# Engineering an antibody Fv against aspartate 1-decarboxylase

Aspartate 1-decarboxylase is a bacterial enzyme that converts aspartate to β-alanine, a precursor of pantothenate. The site considered here combines part of a helix with neighbouring strands and loops, and it is rich in charged side chains.

Target sequence: MLRQFLMAKIHGGTVTRCDLNYEGSCGLGEELLQASGIRPLEKVLVLNVSTGNRLETYAIRSATRGEIALNGAAARYASPGDKVIIIAFAILSDSEIATHRARILILNDRNQIKSAKLQRVSAR

Starting Fv: VH: EVQLVESGGGLVQPGGSLRLSCAASGFTYSNNYSHWVRQAPGKGLEWVASINLSKGSTSYADSVKGRFTISADTSKNTAYLQMNSLRAEDTAVYYCAREKDTGSKRVPNTYYLAYWGQGTLVTVSS VL: DIQMTQSPSSLSASVGDRVTITCRASQSIIKALAWYQQKPGKAPKLLIYSASSLQSGVPSRFSGSRSGTDFTLTISSLQPEDFATYYCQQDYSEKRTFGQGTKVEIK

Predicted complex (target, then binder):
Amino acid sequence: MLRQFLMAKIHGGTVTRCDLNYEGSCGLGEELLQASGIRPLEKVLVLNVSTGNRLETYAIRSATRGEIALNGAAARYASPGDKVIIIAFAILSDSEIATHRARILILNDRNQIKSAKLQRVSAR
Amino acid sequence: EVQLVESGGGLVQPGGSLRLSCAASGFTYSNNYSHWVRQAPGKGLEWVASINLSKGSTSYADSVKGRFTISADTSKNTAYLQMNSLRAEDTAVYYCAREKDTGSKRVPNTYYLAYWGQGTLVTVSS
Amino acid sequence: DIQMTQSPSSLSASVGDRVTITCRASQSIIKALAWYQQKPGKAPKLLIYSASSLQSGVPSRFSGSRSGTDFTLTISSLQPEDFATYYCQQDYSEKRTFGQGTKVEIK
């Protein structure tokens, strides 16, 4: 049996750029990809706290440090300065659940890492 | 031309208080962060505190939390460090520092300290 | 907290020498590292940011490199004005930390 679990949550992110003329994606600075464990082309859910909008897209690597960019159609739902939560999910077999650790990042108001925590799946 | 000028240093007894100021000039676009970095005599550099000048959010080194308060008056282009409950280990030259001006309204992503003042000496001694 | 370990703590060199200074991070910080130069009685001066990018106005004899968590500052041909103390600093985390410094002295 395969089940979906939280893999990574980036909390308190600030949108740095919106580019309507690029393919739909969520550009993340390399340090955010590494600290979250999100890989390029991985599916992400973007919750826009400022507007209440949500969307699904995929991550890409940005060379710009601290970048959270919303590209293509996603750019219509955000403006630079908006606060977002970025979520990725893992599909786990039963044997993987007990050792799984979700990565929880909290960012400051310019996308530096304020804290990074591992959260295990509760028993049961 | 960018300039940072610290003031307010001096001699103070343990348990006393001082307020440092950092007057800034010459910035052309918002550089949203001001920092304090200190250096004890003959020692290395230690980051102390930071403030987002536009949003007022602050952060502190563990060694000063609860005793020091960073603040700013953007109308005067001045940042402040209120230092309370001073200890001998707080003796240092205190520098203010600013990040590079990006020339942009975007969220700042230049975290390195491009501009430094000349420092002000704080001595905590009986 | 992220600790930055510099080596050596001091070195002696002659004008024209190639000098290398190493800084190791206690965890991955990607390229979120800066190098500063400080002369006695003066404020620190930014040399290198993002591990390898040269700050405007800094001579090209200065360079930075990264291998994993190891960072290197290189002065390809030491000049008289380069005798100073050098600090690395991580800005990966909101709580910035500096290395303990490396003093470069004239032989």

Residues are numbered sequentially along each chain, without an antibody numbering scheme. The heavy chain gathers around target loop residues Asp109 and Arg110. The light chain meets the target helix at Glu30, Glu31 and Gln34, and the target strand at Gln112, Ile113 and Lys114. Both chains reach target Arg65.

All structures and effects on binding described here are a model's predictions, plausible perhaps, but never measured. Each mutant is built from the best design so far, called the incumbent, and compared with it.

## The light-chain loops at the helix and strand

The first mutant combines heavy-chain Y112N with light-chain D91N. Heavy-chain Tyr112 has no lasting contact with the target. Light-chain Asp91 forms a salt bridge with target Arg65, and its backbone hydrogen-bonds to target Arg65 and Gln112.

Given these substitutions, predicted binding rises, and the mutant becomes the incumbent. Light-chain Asn91 keeps the backbone bonds and replaces the salt bridge with a hydrogen bond, while light-chain Ser28 gains a backbone bond to target Gln34. A neutral amide seems an adequate partner for the arginine, although either substitution could account for the gain.

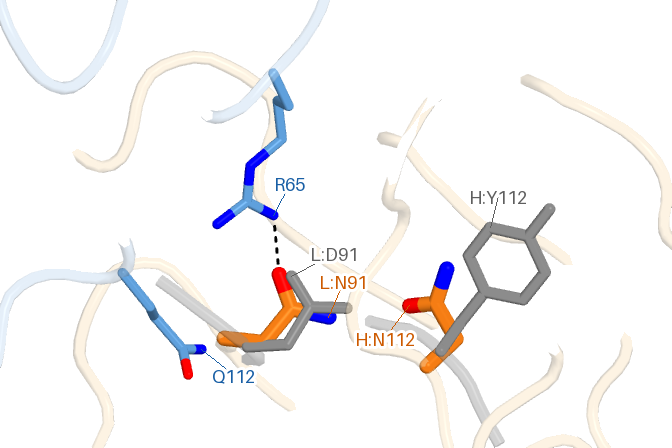
Light-chain D91N and heavy-chain Y112N are shown with target Arg65 and Gln112, with old side chains gray, new ones orange and target residues blue. Throughout, dashed lines are the polar contacts of just the one model drawn; the text follows the consensus of the predictions, so the two can differ.

The next mutant carries light-chain A32G and Y92F. Ala32 only grazes target Glu31 and Arg65, while Tyr92 lies against target Glu31 and Ile113 and hydrogen-bonds to target Gln34.

Under this pair, the interface is expected to become weaker, so the incumbent stays. Light-chain Phe92 keeps the packing but lacks the hydroxyl needed for the hydrogen bond. Light-chain Ser28 loses its backbone bond, and light-chain Lys31 settles against target Arg65. Glycine may loosen the loop, but the two effects cannot be separated.

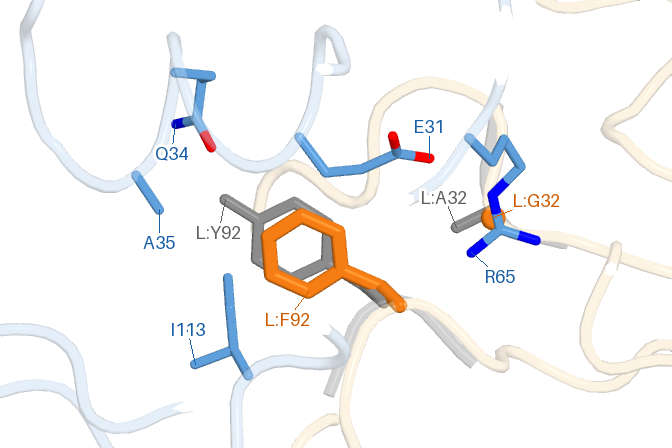
Light-chain Y92F and A32G are shown with target Glu31, Gln34, Arg65 and Ile113.

Heavy-chain S57R is then joined to light-chain I30L and S93R. Heavy-chain Ser57 hydrogen-bonds to target Asp109. Light-chain Ile30 rests on target Glu30, Glu31 and Gln34, and the backbone of light-chain Ser93 bonds to target Gln112.

The combination probably impairs binding, according to the model, and is discarded. Heavy-chain Arg57 forms a salt bridge with target Asp109 but also approaches the positive charge of target Lys83. In the light chain, Leu30 keeps the helix contacts, Arg93 adds packing against target Ile113, and Ser28 loses its backbone bond. Repulsion and the cost of ordering long side chains may outweigh the added contacts.

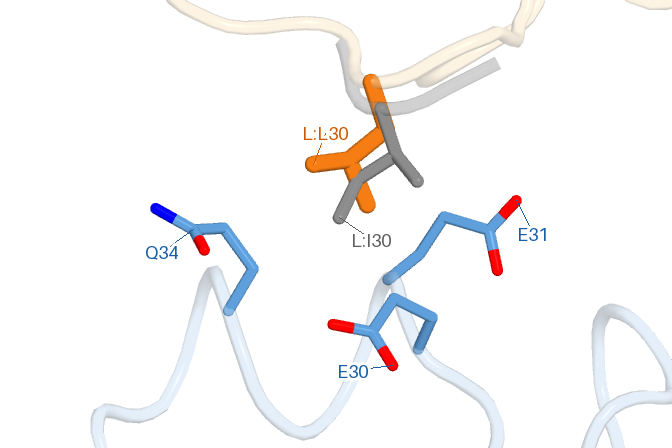
Light-chain I30L is shown with target Glu30, Glu31 and Gln34.

Another mutant combines heavy-chain K105P with light-chain I30V and E94V. Heavy-chain Lys105 makes no persistent contact, and light-chain Ile30 sits on the helix. Light-chain Glu94 hydrogen-bonds to target Asn108, forms a salt bridge with target Lys114 and pairs backbone to backbone with target Ile113.

Computed binding stays about level, and the incumbent is retained. Light-chain Val30 covers the same helix residues, although light-chain Ser28 and Tyr92 lose their hydrogen bonds to target Gln34. Light-chain Val94 keeps the backbone pairing and lies against target Asn108, Gln112 and Lys114. This suggests that the glutamate's charge is dispensable when pairing and packing survive.

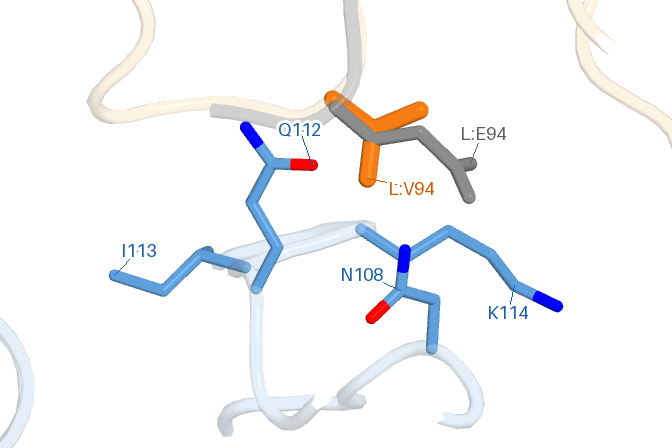
Light-chain E94V is shown with target Asn108, Gln112, Ile113 and Lys114.

## Around target Arg65, Asp109 and Arg110

Heavy-chain R106Y and Y111H both alter CDR-H3. Arg106 sits near the like-charged target Arg17. Tyr111 lies across target Arg65, Arg110 and Gln112 and hydrogen-bonds to the backbone of that Arg110.

Under these substitutions, the modelled interface becomes neither clearly stronger nor weaker, and neither is kept. Heavy-chain His111 holds the same neighbours and still bonds to target Arg110, while heavy-chain Tyr106 meets target Pro80 and Gly81. A smaller polar ring can apparently do much of the work of the original tyrosine.

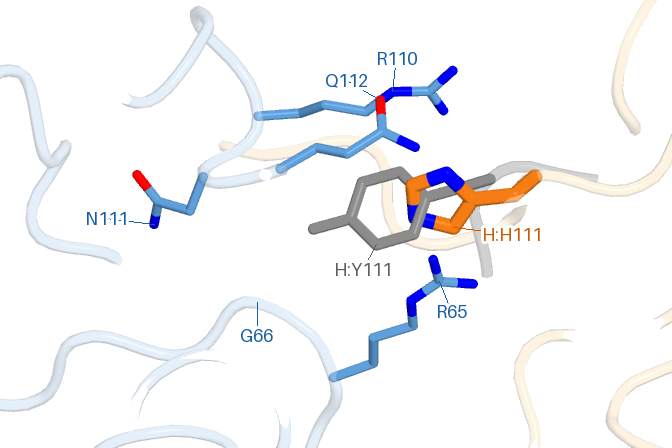
Heavy-chain Y111H is shown with target Arg65, Arg110 and Gln112.

The next mutant has heavy-chain N109L with light-chain N91D and Y92F. Heavy-chain Asn109 scarcely reaches target Arg65. Light-chain Asn91 hydrogen-bonds to that arginine, and light-chain Tyr92 to target Gln34.

This set is predicted to impair binding and is dropped. Heavy-chain Leu109 gains packing against target Thr16 and Gly66, and light-chain Asp91 restores its salt bridge. However, target Gln34 loses its bonds to the tyrosine hydroxyl and the light-chain Ser28 backbone. The result fits a preference for asparagine at light-chain position 91 without proving it.

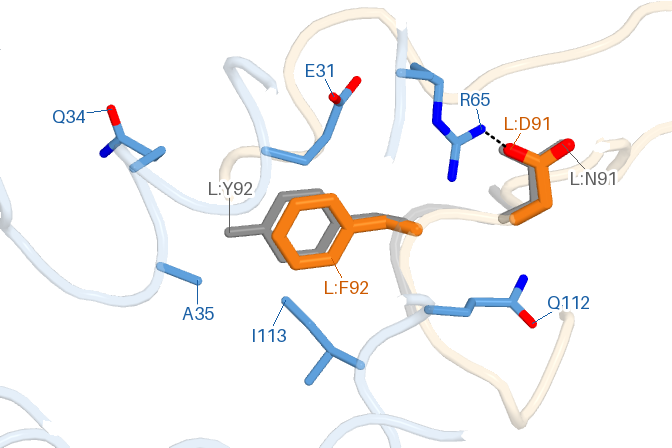
Light-chain Y92F and N91D are shown with target Glu31, Gln34, Arg65, Gln112 and Ile113.

Heavy-chain N52A is now paired with light-chain E94Y. Heavy-chain Asn52 touches and hydrogen-bonds to target Asp109, while light-chain Glu94 engages target Asn108, Ile113 and Lys114.

Given this pair, predicted binding drops sharply, and the incumbent stands. Heavy-chain Ala52 makes no stable contact. Light-chain Tyr94 merely leans on target Lys114, without the backbone pairing, and neighbouring Ser93 loses its backbone bond to target Gln112. The bulky ring may lift CDR-L3 from the strand in a way that valine does not, though losing the asparagine could matter as much.

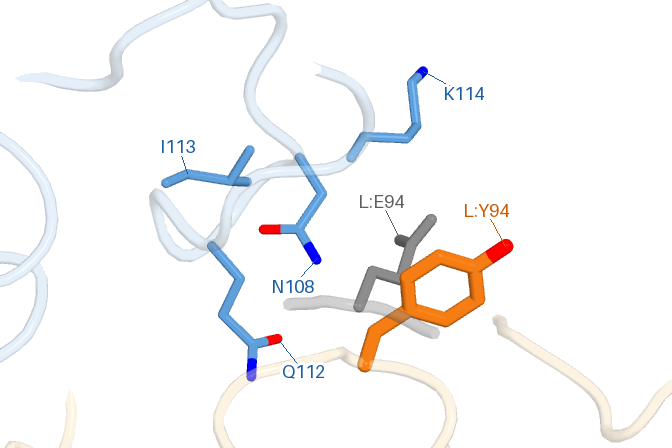
Light-chain E94Y is shown with target Asn108, Gln112, Ile113 and Lys114.

Heavy-chain Y33W and Y111R replace two tyrosines that both rest against target Arg110. Tyr33 also hydrogen-bonds to target Asp109, and Tyr111 touches target Arg65 and Gln112.

Under these substitutions, the interface is expected to become far weaker, and both are discarded. The model cannot place this Fv reliably, so there are no new contacts to interpret. Tryptophan may be too large, or the new arginine may be repelled by those of the target.

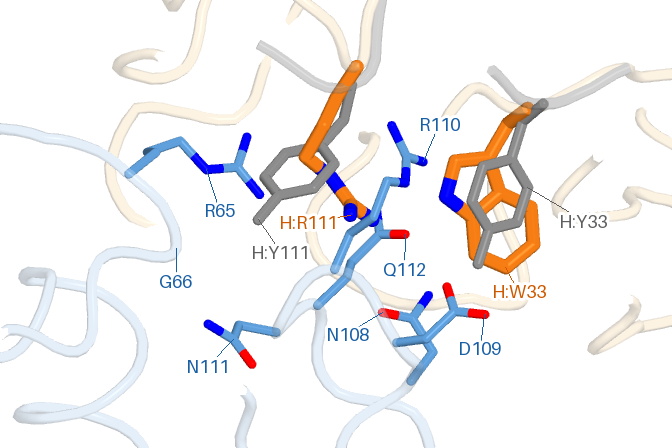
Heavy-chain Y111R and Y33W are laid onto the incumbent's pose, with target Arg65, Asp109, Arg110 and Gln112.

## The helix face and the Asp109 loop

Light-chain I30V and Y92F now appear together. Ile30 contacts target Glu30, Glu31 and Gln34, while Tyr92 spans target Glu31 and Ile113 and bonds to target Gln34.

The pair probably improves binding, by the model's estimate, and this mutant becomes the incumbent. Light-chain Val30 keeps the helix contacts, and light-chain Phe92 adds target Ala35 to its packing partners. Light-chain Ser28 now rests against target Gln34 without hydrogen-bonding to it. Two slightly smaller side chains may fit the helix better together. Each has already appeared in a mutant that brought no gain, so their value seems to depend on the accompanying substitutions.

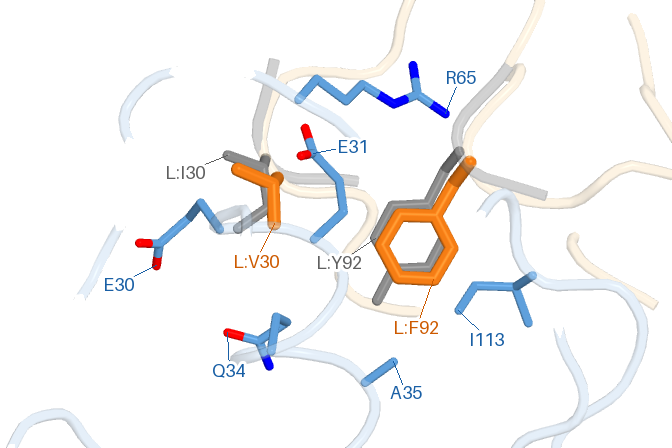
Light-chain Y92F and I30V are shown with target Glu30, Glu31, Gln34, Ala35 and Ile113.

The next mutant carries heavy-chain Y33M and T110V. Tyr33 bonds to target Asp109 and lies against target Arg110, whereas Thr110 only brushes target Arg65.

Computed binding drops, and the incumbent remains. Heavy-chain Met33 preserves the packing but loses the hydrogen bond, while heavy-chain Val110 stays peripheral. The missing bond to the target's carboxylate is the likeliest cause.

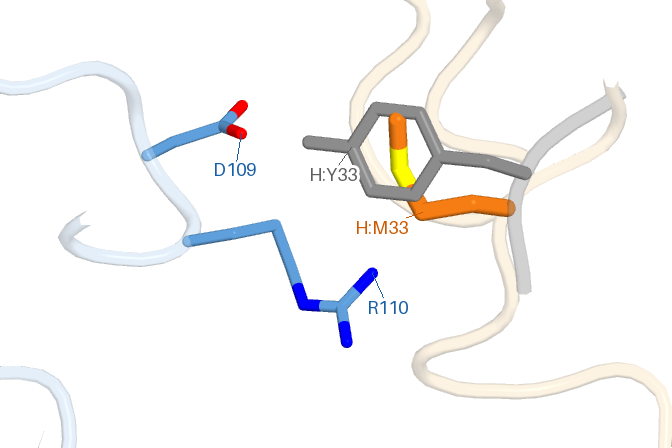
Heavy-chain Y33M is shown with target Asp109 and Arg110.

Heavy-chain Y33A and S57A are then combined with light-chain R96I. Heavy-chain Tyr33 and Ser57 both hydrogen-bond to target Asp109, and light-chain Arg96 places its positive charge near target Arg110.

Under this set, the modelled interface becomes much weaker, and nothing is carried forward. The alanines hardly reach the target, light-chain Ile96 makes no steady contact, and light-chain Ser93 loses its backbone bond to target Gln112. Any relief of repulsion seems too small to offset stripping hydroxyl groups from around the aspartate.

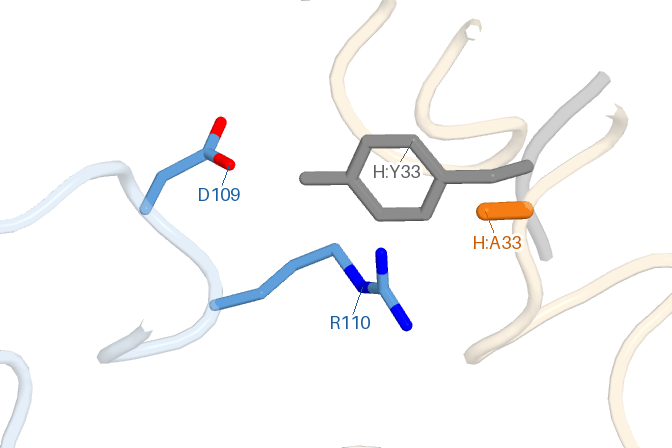
Heavy-chain Y33A is shown with target Asp109 and Arg110.

## Where CDR-L3 and CDR-H3 meet the target

Another mutant carries light-chain A32S, S93T and R96Y. Ala32 lies just within reach of target Glu31 and Arg65, Ser93 bonds through its backbone to target Gln112, and Arg96 is close to target Arg110.

These substitutions are predicted to improve binding, and all three enter the incumbent. In the light chain, Ser32 hydrogen-bonds to target Glu31 and Arg65, Thr93 keeps the backbone bond and adds packing against target Ile113, and Tyr96 hydrogen-bonds to target Arg110. A well-placed hydroxyl, an extra methyl group and the removal of a like charge could each contribute.

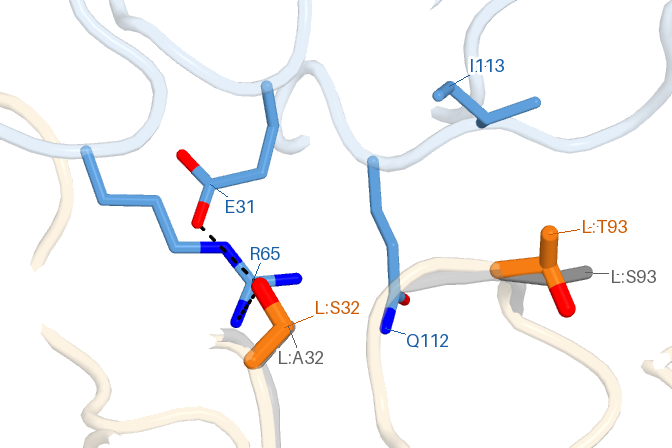
Light-chain S93T and A32S are shown with target Glu31, Arg65, Gln112 and Ile113.

Heavy-chain Y111H returns alongside light-chain F92N. Heavy-chain Tyr111 covers target Arg65, Arg110 and Gln112, and light-chain Phe92 nestles among target Glu31, Ala35 and Ile113.

Given this pair, predicted binding drops steeply, so the incumbent is unchanged. Heavy-chain His111 keeps its packing and bonds to both target arginines, but light-chain Asn92 makes only glancing contacts. Because the histidine appears tolerated in an earlier mutant, loss of the phenyl ring is the more likely cause.

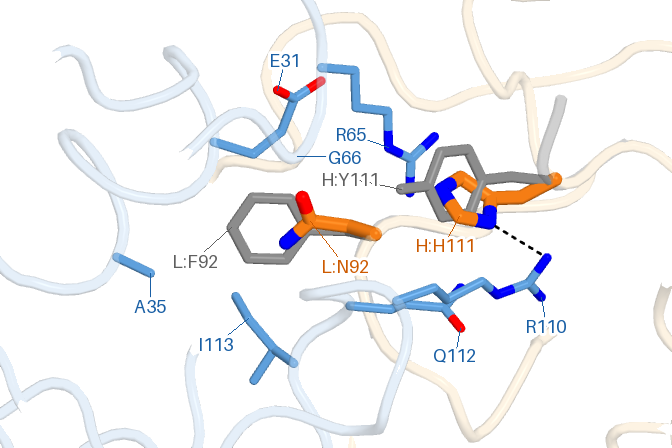
Heavy-chain Y111H and light-chain F92N are shown with target Glu31, Ala35, Arg65, Arg110 and Ile113.

Heavy-chain R106K is paired with light-chain Y96S. In this incumbent, heavy-chain Arg106 lies against target Thr16 and Arg17 and forms a salt bridge with target Glu67. Light-chain Tyr96 bonds to target Arg110.

Under these substitutions, the interface is expected to be about as strong as before, and the incumbent is kept. Heavy-chain Lys106 only skims target Pro80 and Gly81, and light-chain Ser96 has no lasting contact. The contacts do not explain the level result, which suggests that the lost interactions contribute little overall.

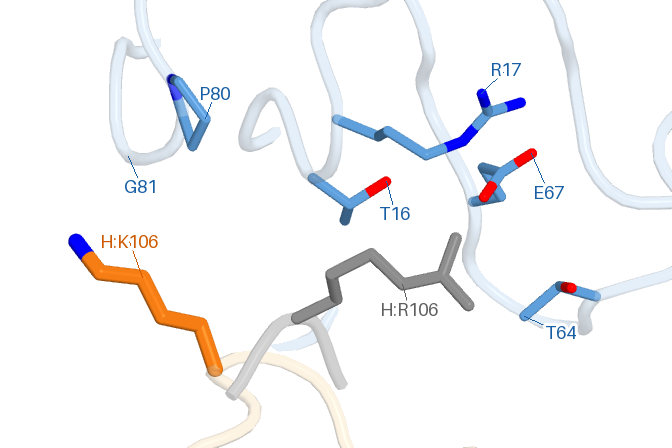
Heavy-chain R106K is shown with target Thr16, Arg17, Glu67, Pro80 and Gly81.

## The interface as a whole

The best design carries heavy-chain Y112N and light-chain I30V, A32S, D91N, Y92F, S93T and R96Y. It is predicted to bind far better than the starting Fv, and its interface is modelled with confidence.

Final Fv: VH: EVQLVESGGGLVQPGGSLRLSCAASGFTYSNNYSHWVRQAPGKGLEWVASINLSKGSTSYADSVKGRFTISADTSKNTAYLQMNSLRAEDTAVYYCAREKDTGSKRVPNTYNLAYWGQGTLVTVSS VL: DIQMTQSPSSLSASVGDRVTITCRASQSIVKSLAWYQQKPGKAPKLLIYSASSLQSGVPSRFSGSRSGTDFTLTISSLQPEDFATYYCQQNFTEKYTFGQGTKVEIK

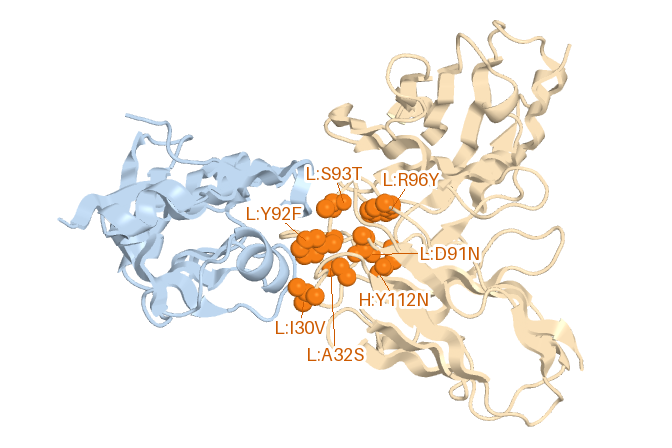
The whole final complex is shown with the target pale blue, the binder pale orange and the side chains that differ from the start as orange spheres.

Since every mutant carries several substitutions, the preferences at single positions remain inferences. In the heavy chain, the predictions favor hydrogen-bond donors around target Asp109, namely Tyr33, Asn52 and Ser57. Beside target Arg110 they favor a polar ring at heavy-chain position 111, either tyrosine or apparently histidine. Heavy-chain Glu99 supplies a salt bridge to that arginine, though it is never varied.

In the light chain, the predictions favor an aromatic ring at position 92 between the target's helix and strand, best as phenylalanine together with Val30. They also favor compact, neutral polar residues at positions 32, 91 and 93, an uncharged residue at 96, and a side chain at 94 that preserves backbone pairing with target Ile113. They weigh against removing the donors around target Asp109, replacing the light-chain Phe92 ring with a small polar group, placing a bulky ring at light-chain position 94, and adding arginine beside the target's own positive charges.